# Interface mutations in a minibinder against an actinomycete acyl carrier protein

The binder covers a mostly helical surface of an acyl carrier protein from Actinomycetes, where exposed leucine and valine side chains lie among acidic residues. All structures and binding outcomes described here are computed predictions, with no affinity measurements behind them.

Target sequence: MTTVSLDTIADDLRDPSLQLESALEGLDITEATSLTHDLQMDSLALVDFIVFLEGKYDISVADERLASIDTIGDVVALVNDLVAGGESLVNG

Starting binder sequence: SHLKEALEEFLESLKDLFEEIREEFRLDITEEEKEELFDFLEEKLEAFEEEPDASDEELEKLMERLMRILIRYLFFIQFEKERRRRRRQQ

A model of the two together, with the target as the first chain:
Amino acid sequence: MTTVSLDTIADDLRDPSLQLESALEGLDITEATSLTHDLQMDSLALVDFIVFLEGKYDISVADERLASIDTIGDVVALVNDLVAGGESLVNG
Amino acid sequence: SHLKEALEEFLESLKDLFEEIREEFRLDITEEEKEELFDFLEEKLEAFEEEPDASDEELEKLMERLMRILIRYLFFIQFEKERRRRRRQQ
Repeated sequence: MTTVSLDTIADDLRDPSLQLESALEGLDITEATSLTHDLQMDSLALVDFIVFLEGKYDISVADERLASIDTIGDVVALVNDLVAGGESLVNG
Repeated sequence: SHLKEALEEFLESLKDLFEEIREEFRLDITEEEKEELFDFLEEKLEAFEEEPDASDEELEKLMERLMRILIRYLFFIQFEKERRRRRRQQ
């Protein structure tokens, strides 16, 4: 079972390489937390986060899906969808 | 050091790639957007240079990640700008 939890994605956001420490201070991460409004991610930060997730979970996110992401819940669903159908599963 | 020289050469190749993509696709990228992008990329290179154990595998992963960030950023902000222009025309 490769289900990625909200808590796991929340921990991913705390990775120093994403430089979100200030935006996350005092924030309670929920599925409704907006990347652009609550975390104030601009386009560069969004791209950075998605590329980070691609490397960590060995997934590939199409640009159309990147454009449709709004909340942390969207990210959790996206990662789980791609992990279930992607190369991160043991095939042999 | 050899690592520092390799990273500086890589950064220059990213600048060349940026200009090739901007010209080929006629992207509307402001000087401020270009500066923000390369400040971001340089910061990640500096962080790697300061603390890496210098494995070739880790260097390759960093270079791939930064190239992906550059390419995706350029097309994503172009997508957003084109979407805004179409809304204004309608």

The binder meets this surface with its second and third helices. On helix 2, Phe40 rests against target Leu44 and Asp48, while Lys44 forms a salt bridge with that aspartate. On helix 3, Arg65 also pairs with target Asp48, and Arg68 and Arg72 pair with target Glu54. Binder Tyr73, Phe76 and Phe79 add aromatic packing. Each round mutates the best design so far, called the parent.

## The aromatic and basic face of helix 3

If Tyr73Asp and Phe79Gly are tested together, as modelled in round 1, the variant should come out far behind the parent. Asp73 still touches target Leu44 but leaves Ser43, and Gly79 loses the contact with target Ala67. Removing both rings while adding negative charge near an acidic surface plausibly explains the result.

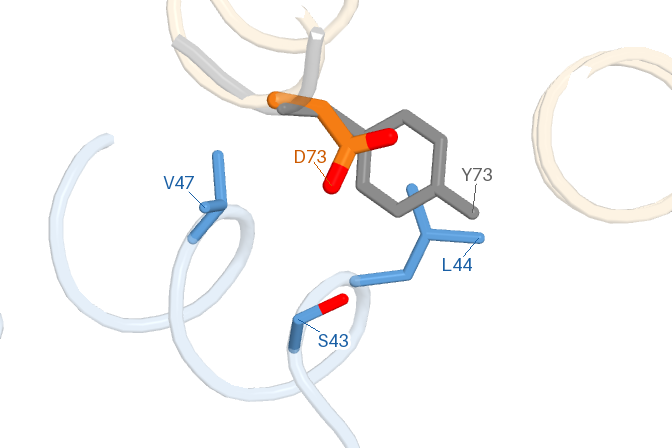
Tyr73Asp is shown with the old side chain in gray, the new one in orange, and target Ser43, Leu44 and Val47 in blue. In every panel, a dashed line is a polar contact in that particular model; a bond that most other predictions lack is treated as absent in the text.

With Arg65Lys and Phe76Leu in round 2, the binder is predicted to hold the target more loosely. Lys65 keeps target Val51 but loses Phe52 and the Asp48 salt bridge. Leu76 retains target Ser43 while giving up Val47, Leu66 and Ala67. Both mutations are chemically conservative, which suggests that reach and shape matter at one or both sites.

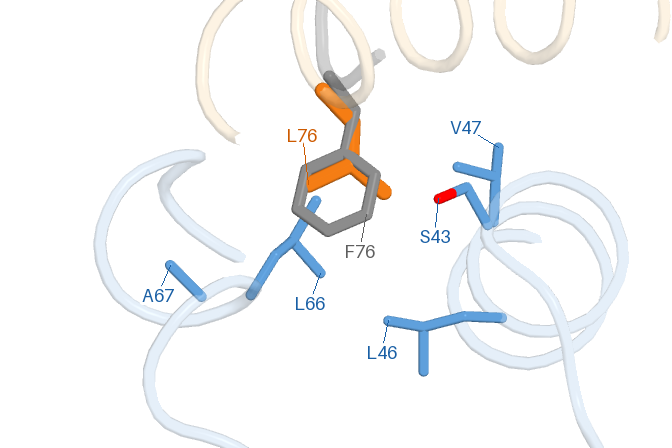
Phe76Leu is shown with target Ser43, Val47, Leu66 and Ala67.

A first look at round 3, Arg68Gln with Phe79Gln, suggests improved predicted binding. Gln68 stays against target Val51 without the Glu54 salt bridge, and Gln79 leaves target Ala67 to graze Asp63. Binder Phe40 gains target Ala45, but the changes are mostly losses and do not readily explain the improvement. This variant becomes the parent.

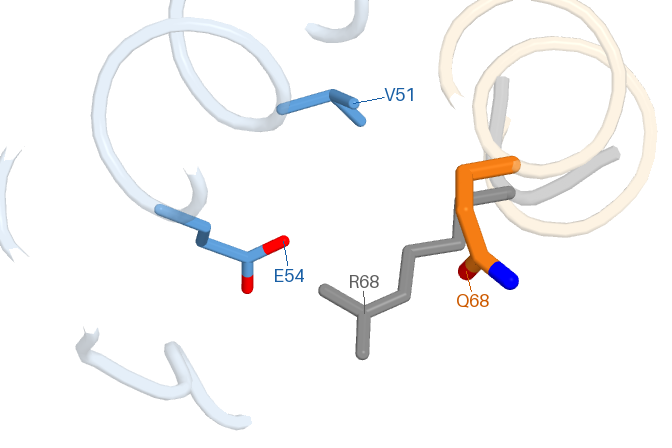
Arg68Gln is shown beside target Val51 and Glu54.

## Helix 2 and the acidic centre of the site

Round 4 places Glu43Arg and Leu45Ile in the binder, giving a design expected to bind better than the parent. Where Glu43 only brushes target Gln19, Arg43 makes a backbone hydrogen bond with it. Position 45 has no lasting target contact before or after. Replacing an acid with a base may suit this acidic target, although the two effects are not separated. Both mutations are carried forward.

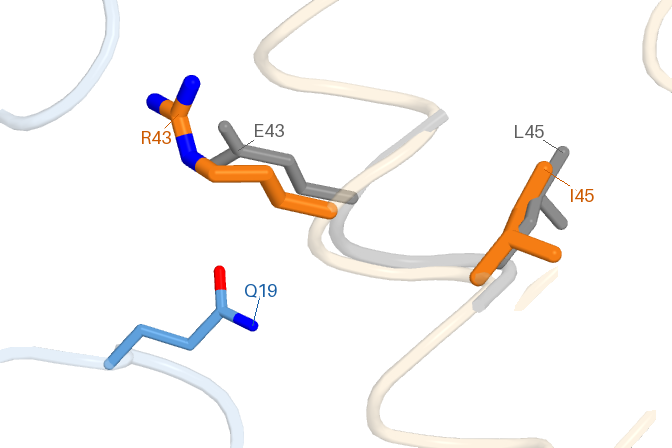
Glu43Arg and Leu45Ile are shown with target Gln19.

For this binder, Lys44Ala with Tyr73Phe (round 5) is predicted to hinder binding greatly. Ala44 loses the salt bridge to target Asp48 and the hydrogen bond to the target Ser17 backbone. Phe73 covers target Ser43 and Leu44 as the tyrosine does, so the missing lysine is the likelier cause.

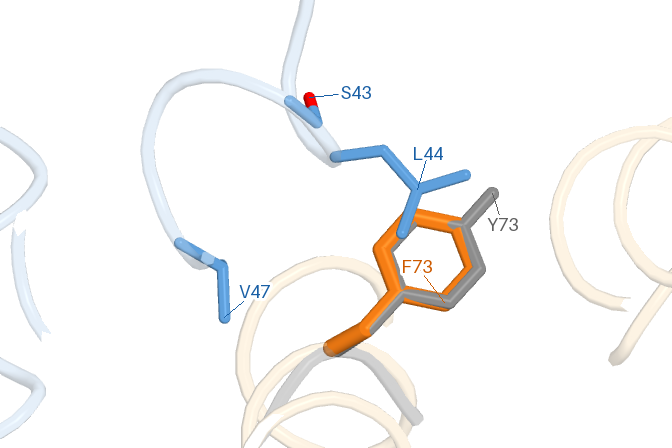
Tyr73Phe is shown against target Ser43, Leu44 and Val47.

If the round 6 combination of Phe40Val, Arg43Thr, Lys44Tyr and Arg72Asn is tested, it is expected to fall far behind the parent. The variant cannot be placed reliably on the target, so its contacts are unknown. It lacks a packing ring and three positive charges, including partners of target Asp48, Glu54 and Asp63, and any of these losses may contribute.

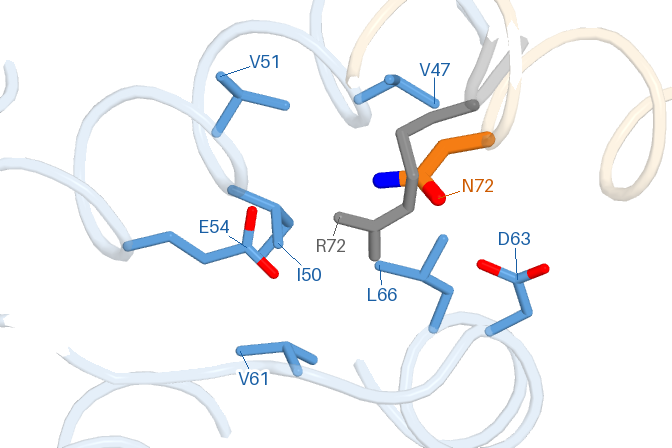
Arg72Asn is shown with target Glu54, Val61 and Asp63.

With Ala47Leu and Arg72Pro in round 7, modelled binding is much looser. Leu47 packs more fully against target Gln19, but Pro72 loses the salt bridges to target Glu54 and Asp63 and the hydrogen bond to the Val61 backbone. Proline also lacks a backbone amide hydrogen and may distort helix 3.

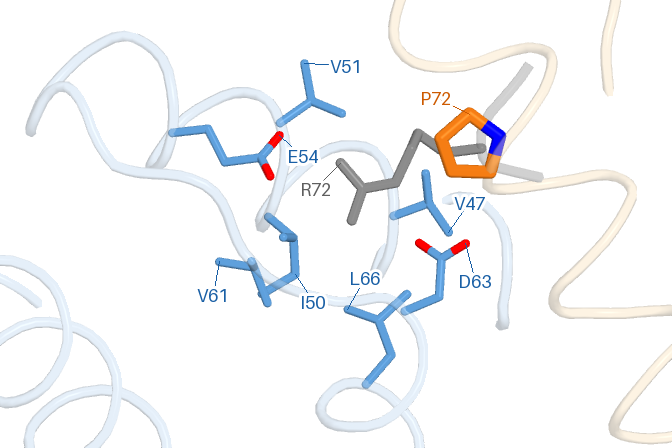
Arg72Pro is shown near target Val47, Glu54, Val61 and Asp63.

Assessment of Leu37Val with Phe40Arg, in round 8, points to a large drop in predicted binding. Val37 settles against target Leu44, and Arg40 trades target Ala45 for salt bridges with Asp42 and Asp48. However, binder Arg43 loses its hydrogen bond to target Gln19, and binder Lys44 and Arg65 lose hydrogen bonds to target Ser17. The new charge pairs may come at the expense of this neighbouring network.

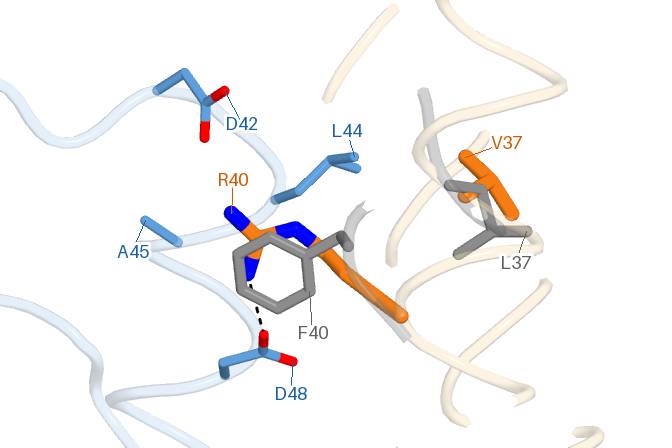
Phe40Arg and Leu37Val are shown with target Asp42, Leu44, Ala45 and Asp48.

Round 9 places Ile21Val and Arg72Lys in the binder, which is predicted to remain on par with the parent. Position 21, on helix 1, makes no sustained target contact in either form. Lys72 preserves the arginine's links to target Glu54, Asp63 and the Val61 backbone, and lies along Val47, Ile50, Val51 and Leu66. Either long, basic side chain appears to serve, and the parent is retained.

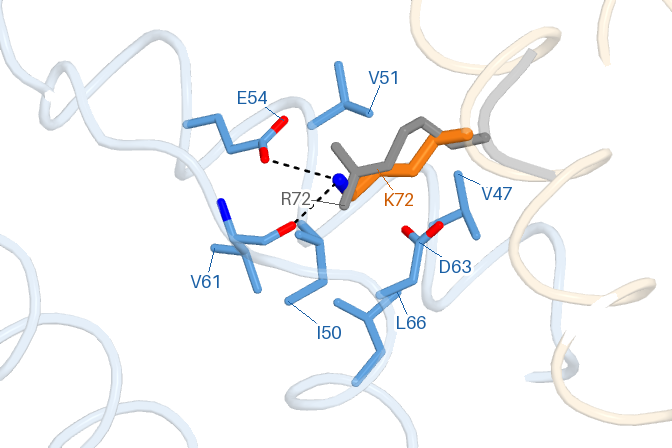
Arg72Lys is shown among target Val47, Ile50, Val51, Glu54, Val61, Asp63 and Leu66.

## Contacts around target Asp48 and Glu54

For this binder, Phe40Met with Lys44Gln (round 10) is computed to weaken binding sharply. Met40 keeps target Leu44 and Asp48 but loses Ala45. Gln44 only skims target Asp48, with neither the salt bridge nor the Ser17 hydrogen bond. A neutral amide seems a poor substitute for the lysine, though loss of the ring may also count.

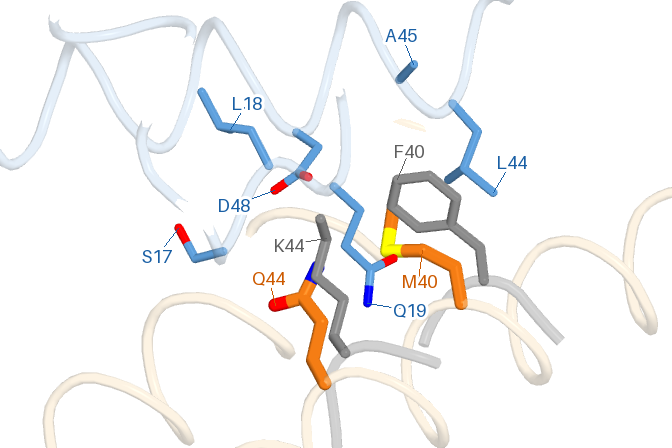
Phe40Met and Lys44Gln are shown with target Ser17, Leu44, Ala45 and Asp48.

If Arg43Gln and Phe76Ile from round 11 are tested, the variant is expected to trail the parent by a wide margin. Gln43 loses the backbone hydrogen bond to target Gln19, while Ile76 keeps target Leu66 and exchanges Ser43 for Val47. The cost could lie in the lost charge, the replacement of a flat ring by a branched side chain, or both.

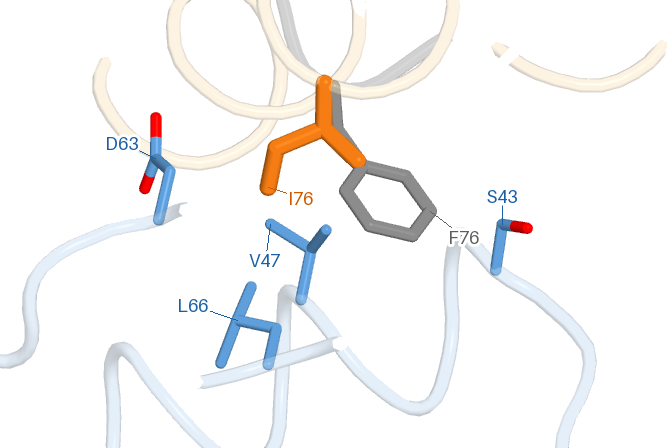
Phe76Ile is shown beside target Ser43, Val47, Asp63 and Leu66.

With Leu37Met, Phe40Arg, Arg43Lys and Arg72Leu in round 12, the predicted hold on the target is far weaker. Met37 meets target Leu44, Arg40 pairs with target Asp48, and Lys43 hydrogen-bonds to target Gln19. Leu72, however, replaces the arginine's polar links with packing against target Val47 alone. Binder Arg65 also loses its bridge to target Asp48, possibly through competition with the new arginine.

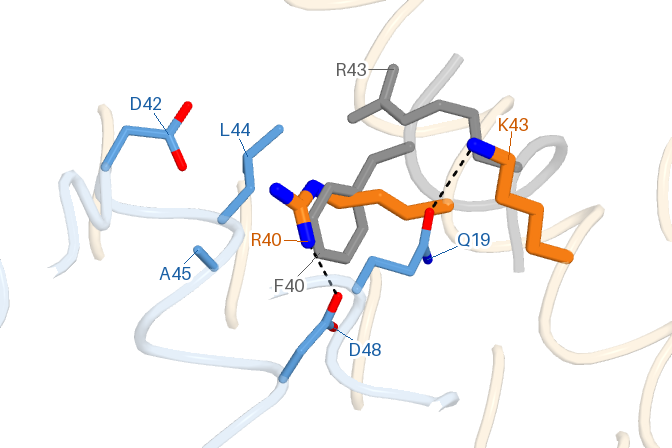
Phe40Arg and Arg43Lys are shown with target Gln19, Leu44, Ala45 and Asp48.

A look at round 13, Arg65Leu with Ile69Val, indicates reduced predicted binding. Leu65 retains target Val51 but loses Phe52, the Asp48 salt bridge and hydrogen bonding to Ser17. Val69 keeps target Asp48 and adds Val51, which apparently does not make up for those losses.

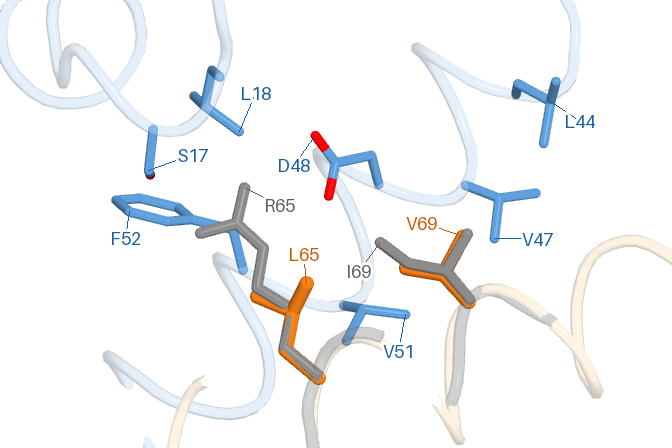
Arg65Leu and Ile69Val are shown with target Ser17, Asp48, Val51 and Phe52.

Round 14 places Lys44Val and Arg65Ile in the binder, giving a design expected to bind far more poorly than the parent. Val44 makes only glancing contacts, and Ile65 touches just target Val51. Neither pairs with target Asp48 or hydrogen-bonds to Ser17. Leaving this carboxylate beside nonpolar groups, without its positive partners, is probably costly.

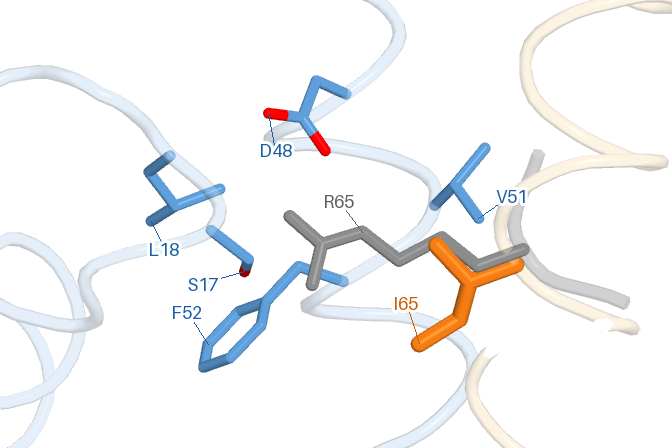
Arg65Ile is shown near target Ser17, Asp48, Val51 and Phe52.

## Helix 3 across the target's hydrophobic patch and its rim

For this binder, Leu37Phe, Ala47Tyr, Arg72Tyr and Phe76Leu (round 15) are predicted to impair binding severely. Phe37 rests on target Leu44, and Tyr47 reaches target Pro16 and Ser17. Tyr72 packs broadly and hydrogen-bonds to target Glu54 and the Val61 backbone, but cannot form salt bridges, while Leu76 loses target Leu66. Extra packing seems unable to offset the lost charge at 72 or the lost ring at 76.

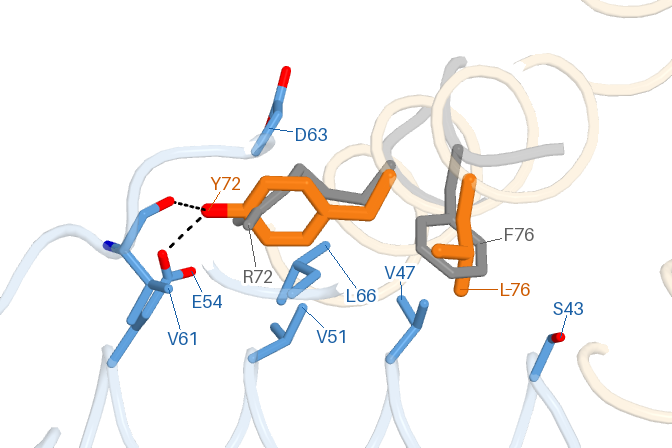
Arg72Tyr and Phe76Leu are shown with target Ser43, Glu54, Val61, Asp63 and Leu66.

If Lys44Asn and Arg72Trp from round 16 are tested, the variant is predicted to finish far behind the parent. No dependable bound arrangement emerges, so new contacts cannot be assigned. Removing the positive partners of target Asp48 on helix 2 and of target Glu54 and Asp63 on helix 3 is a plausible cause.

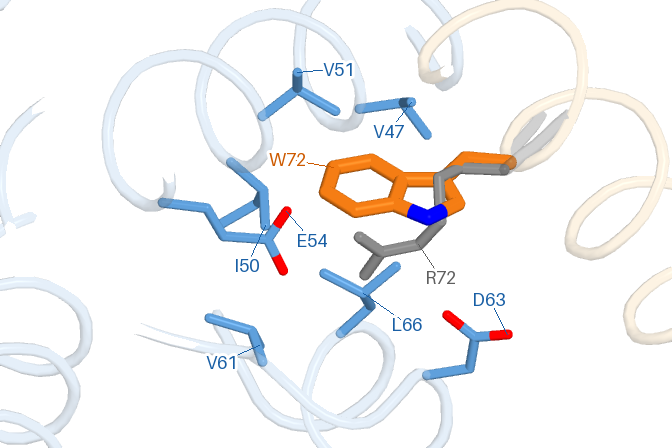
Arg72Trp is shown near target Glu54, Val61 and Asp63, with the variant laid onto the parent's pose.

With Arg72Lys, Tyr73Phe, Phe75His and Gln79Phe in round 17, the binder is predicted to hold the target more tightly. Lys72 keeps target Glu54 and the Val61 backbone and lies against Val47 and Val51, but releases Asp63. His75 hydrogen-bonds to that aspartate from a position previously without stable contact. Phe73 keeps target Leu44 and shifts from Ser43 to Val47, and the restored Phe79 covers target Asp63 and Glu64. Binder Phe76 leaves target Ser43 for Asp63 and Ala67. Fuller coverage of this short target helix may explain the gain, although no single mutation can be credited. All four enter the new parent.

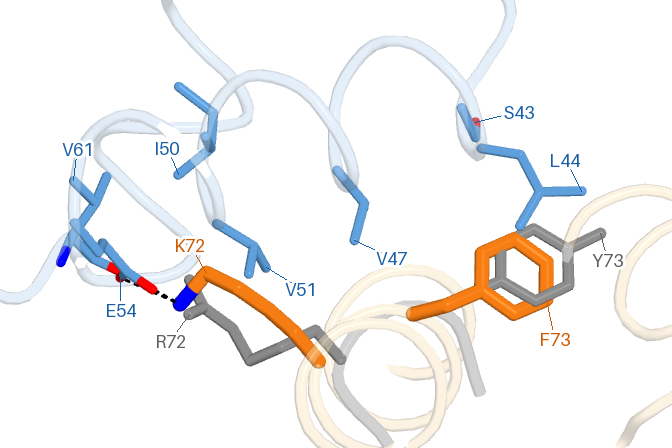
Arg72Lys and Tyr73Phe are shown with target Leu44, Val47, Val51, Glu54 and Val61.

Assessment of Leu37Gln with Arg65Tyr, in round 18, points to much weaker predicted binding. Gln37, like the leucine, only grazes target Leu44. Tyr65 hydrogen-bonds to target Asp48 and contacts Val51 and Phe52, but lacks the salt bridge and the link to Ser17. Neutral hydrogen bonds appear not to replace the arginine, though the polar residue at 37 could also unsettle the binder.

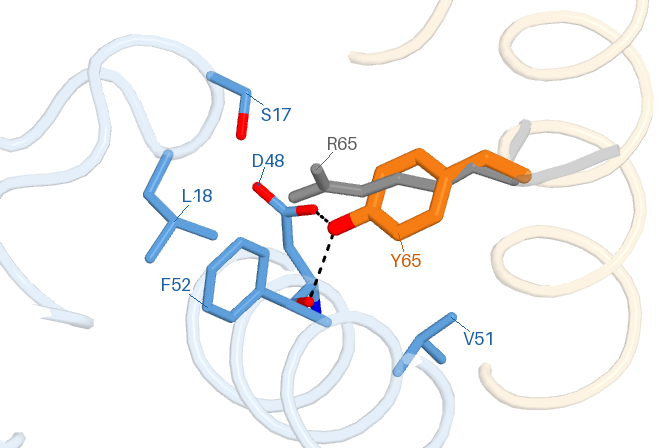
Arg65Tyr is shown beside target Ser17, Asp48, Val51 and Phe52.

## The interface as a whole

The best design is the round 17 variant, which has a confidently modelled interface and is predicted to bind far better than the starting binder. It carries Glu43Arg, Leu45Ile, Arg68Gln, Arg72Lys, Tyr73Phe and Phe75His, with position 79 returned to phenylalanine.

Final binder sequence: SHLKEALEEFLESLKDLFEEIREEFRLDITEEEKEELFDFLERKIEAFEEEPDASDEELEKLMERLMQILIKFLHFIQFEKERRRRRRQQ

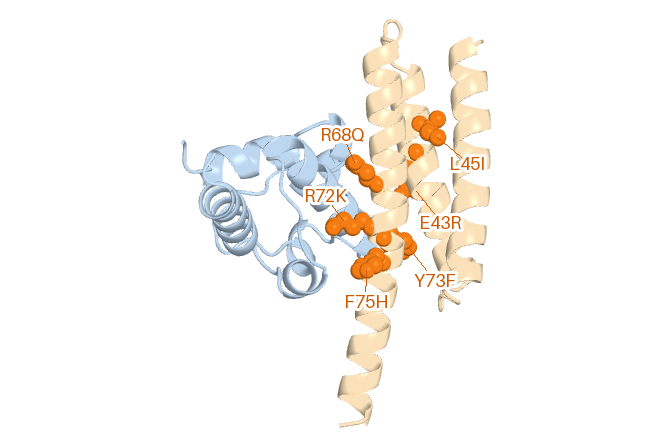
The final complex is shown with the target in pale blue, the binder in pale orange, and side chains that differ from the start as orange spheres.

The predictions favor a binder that places positive charges precisely at the target's acids and covers the adjoining nonpolar surface with rings. Binder Lys44 and Arg65 serve target Asp48 and Ser17, and lysine or arginine at binder position 72 serves target Glu54 and the Val61 backbone. Binder Phe40, an aromatic residue at 73 and Phe76 together cover target Leu44, Val47 and Leu66, with binder Ile69 against target Val51. At the edges, the favored design sets Arg43 by target Gln19, and His75 and Phe79 by target Asp63. Binder position 68 does not appear to need a charge.

Because every round combines mutations, these preferences are inferences. The predictions argue against neutral residues at binder positions 44, 65 and 72, lysine at 65, aliphatic replacements at 40 and 76, and aspartate at 73. They also disfavor arginine at 40, where new salt bridges coincide with the loss of established hydrogen bonds.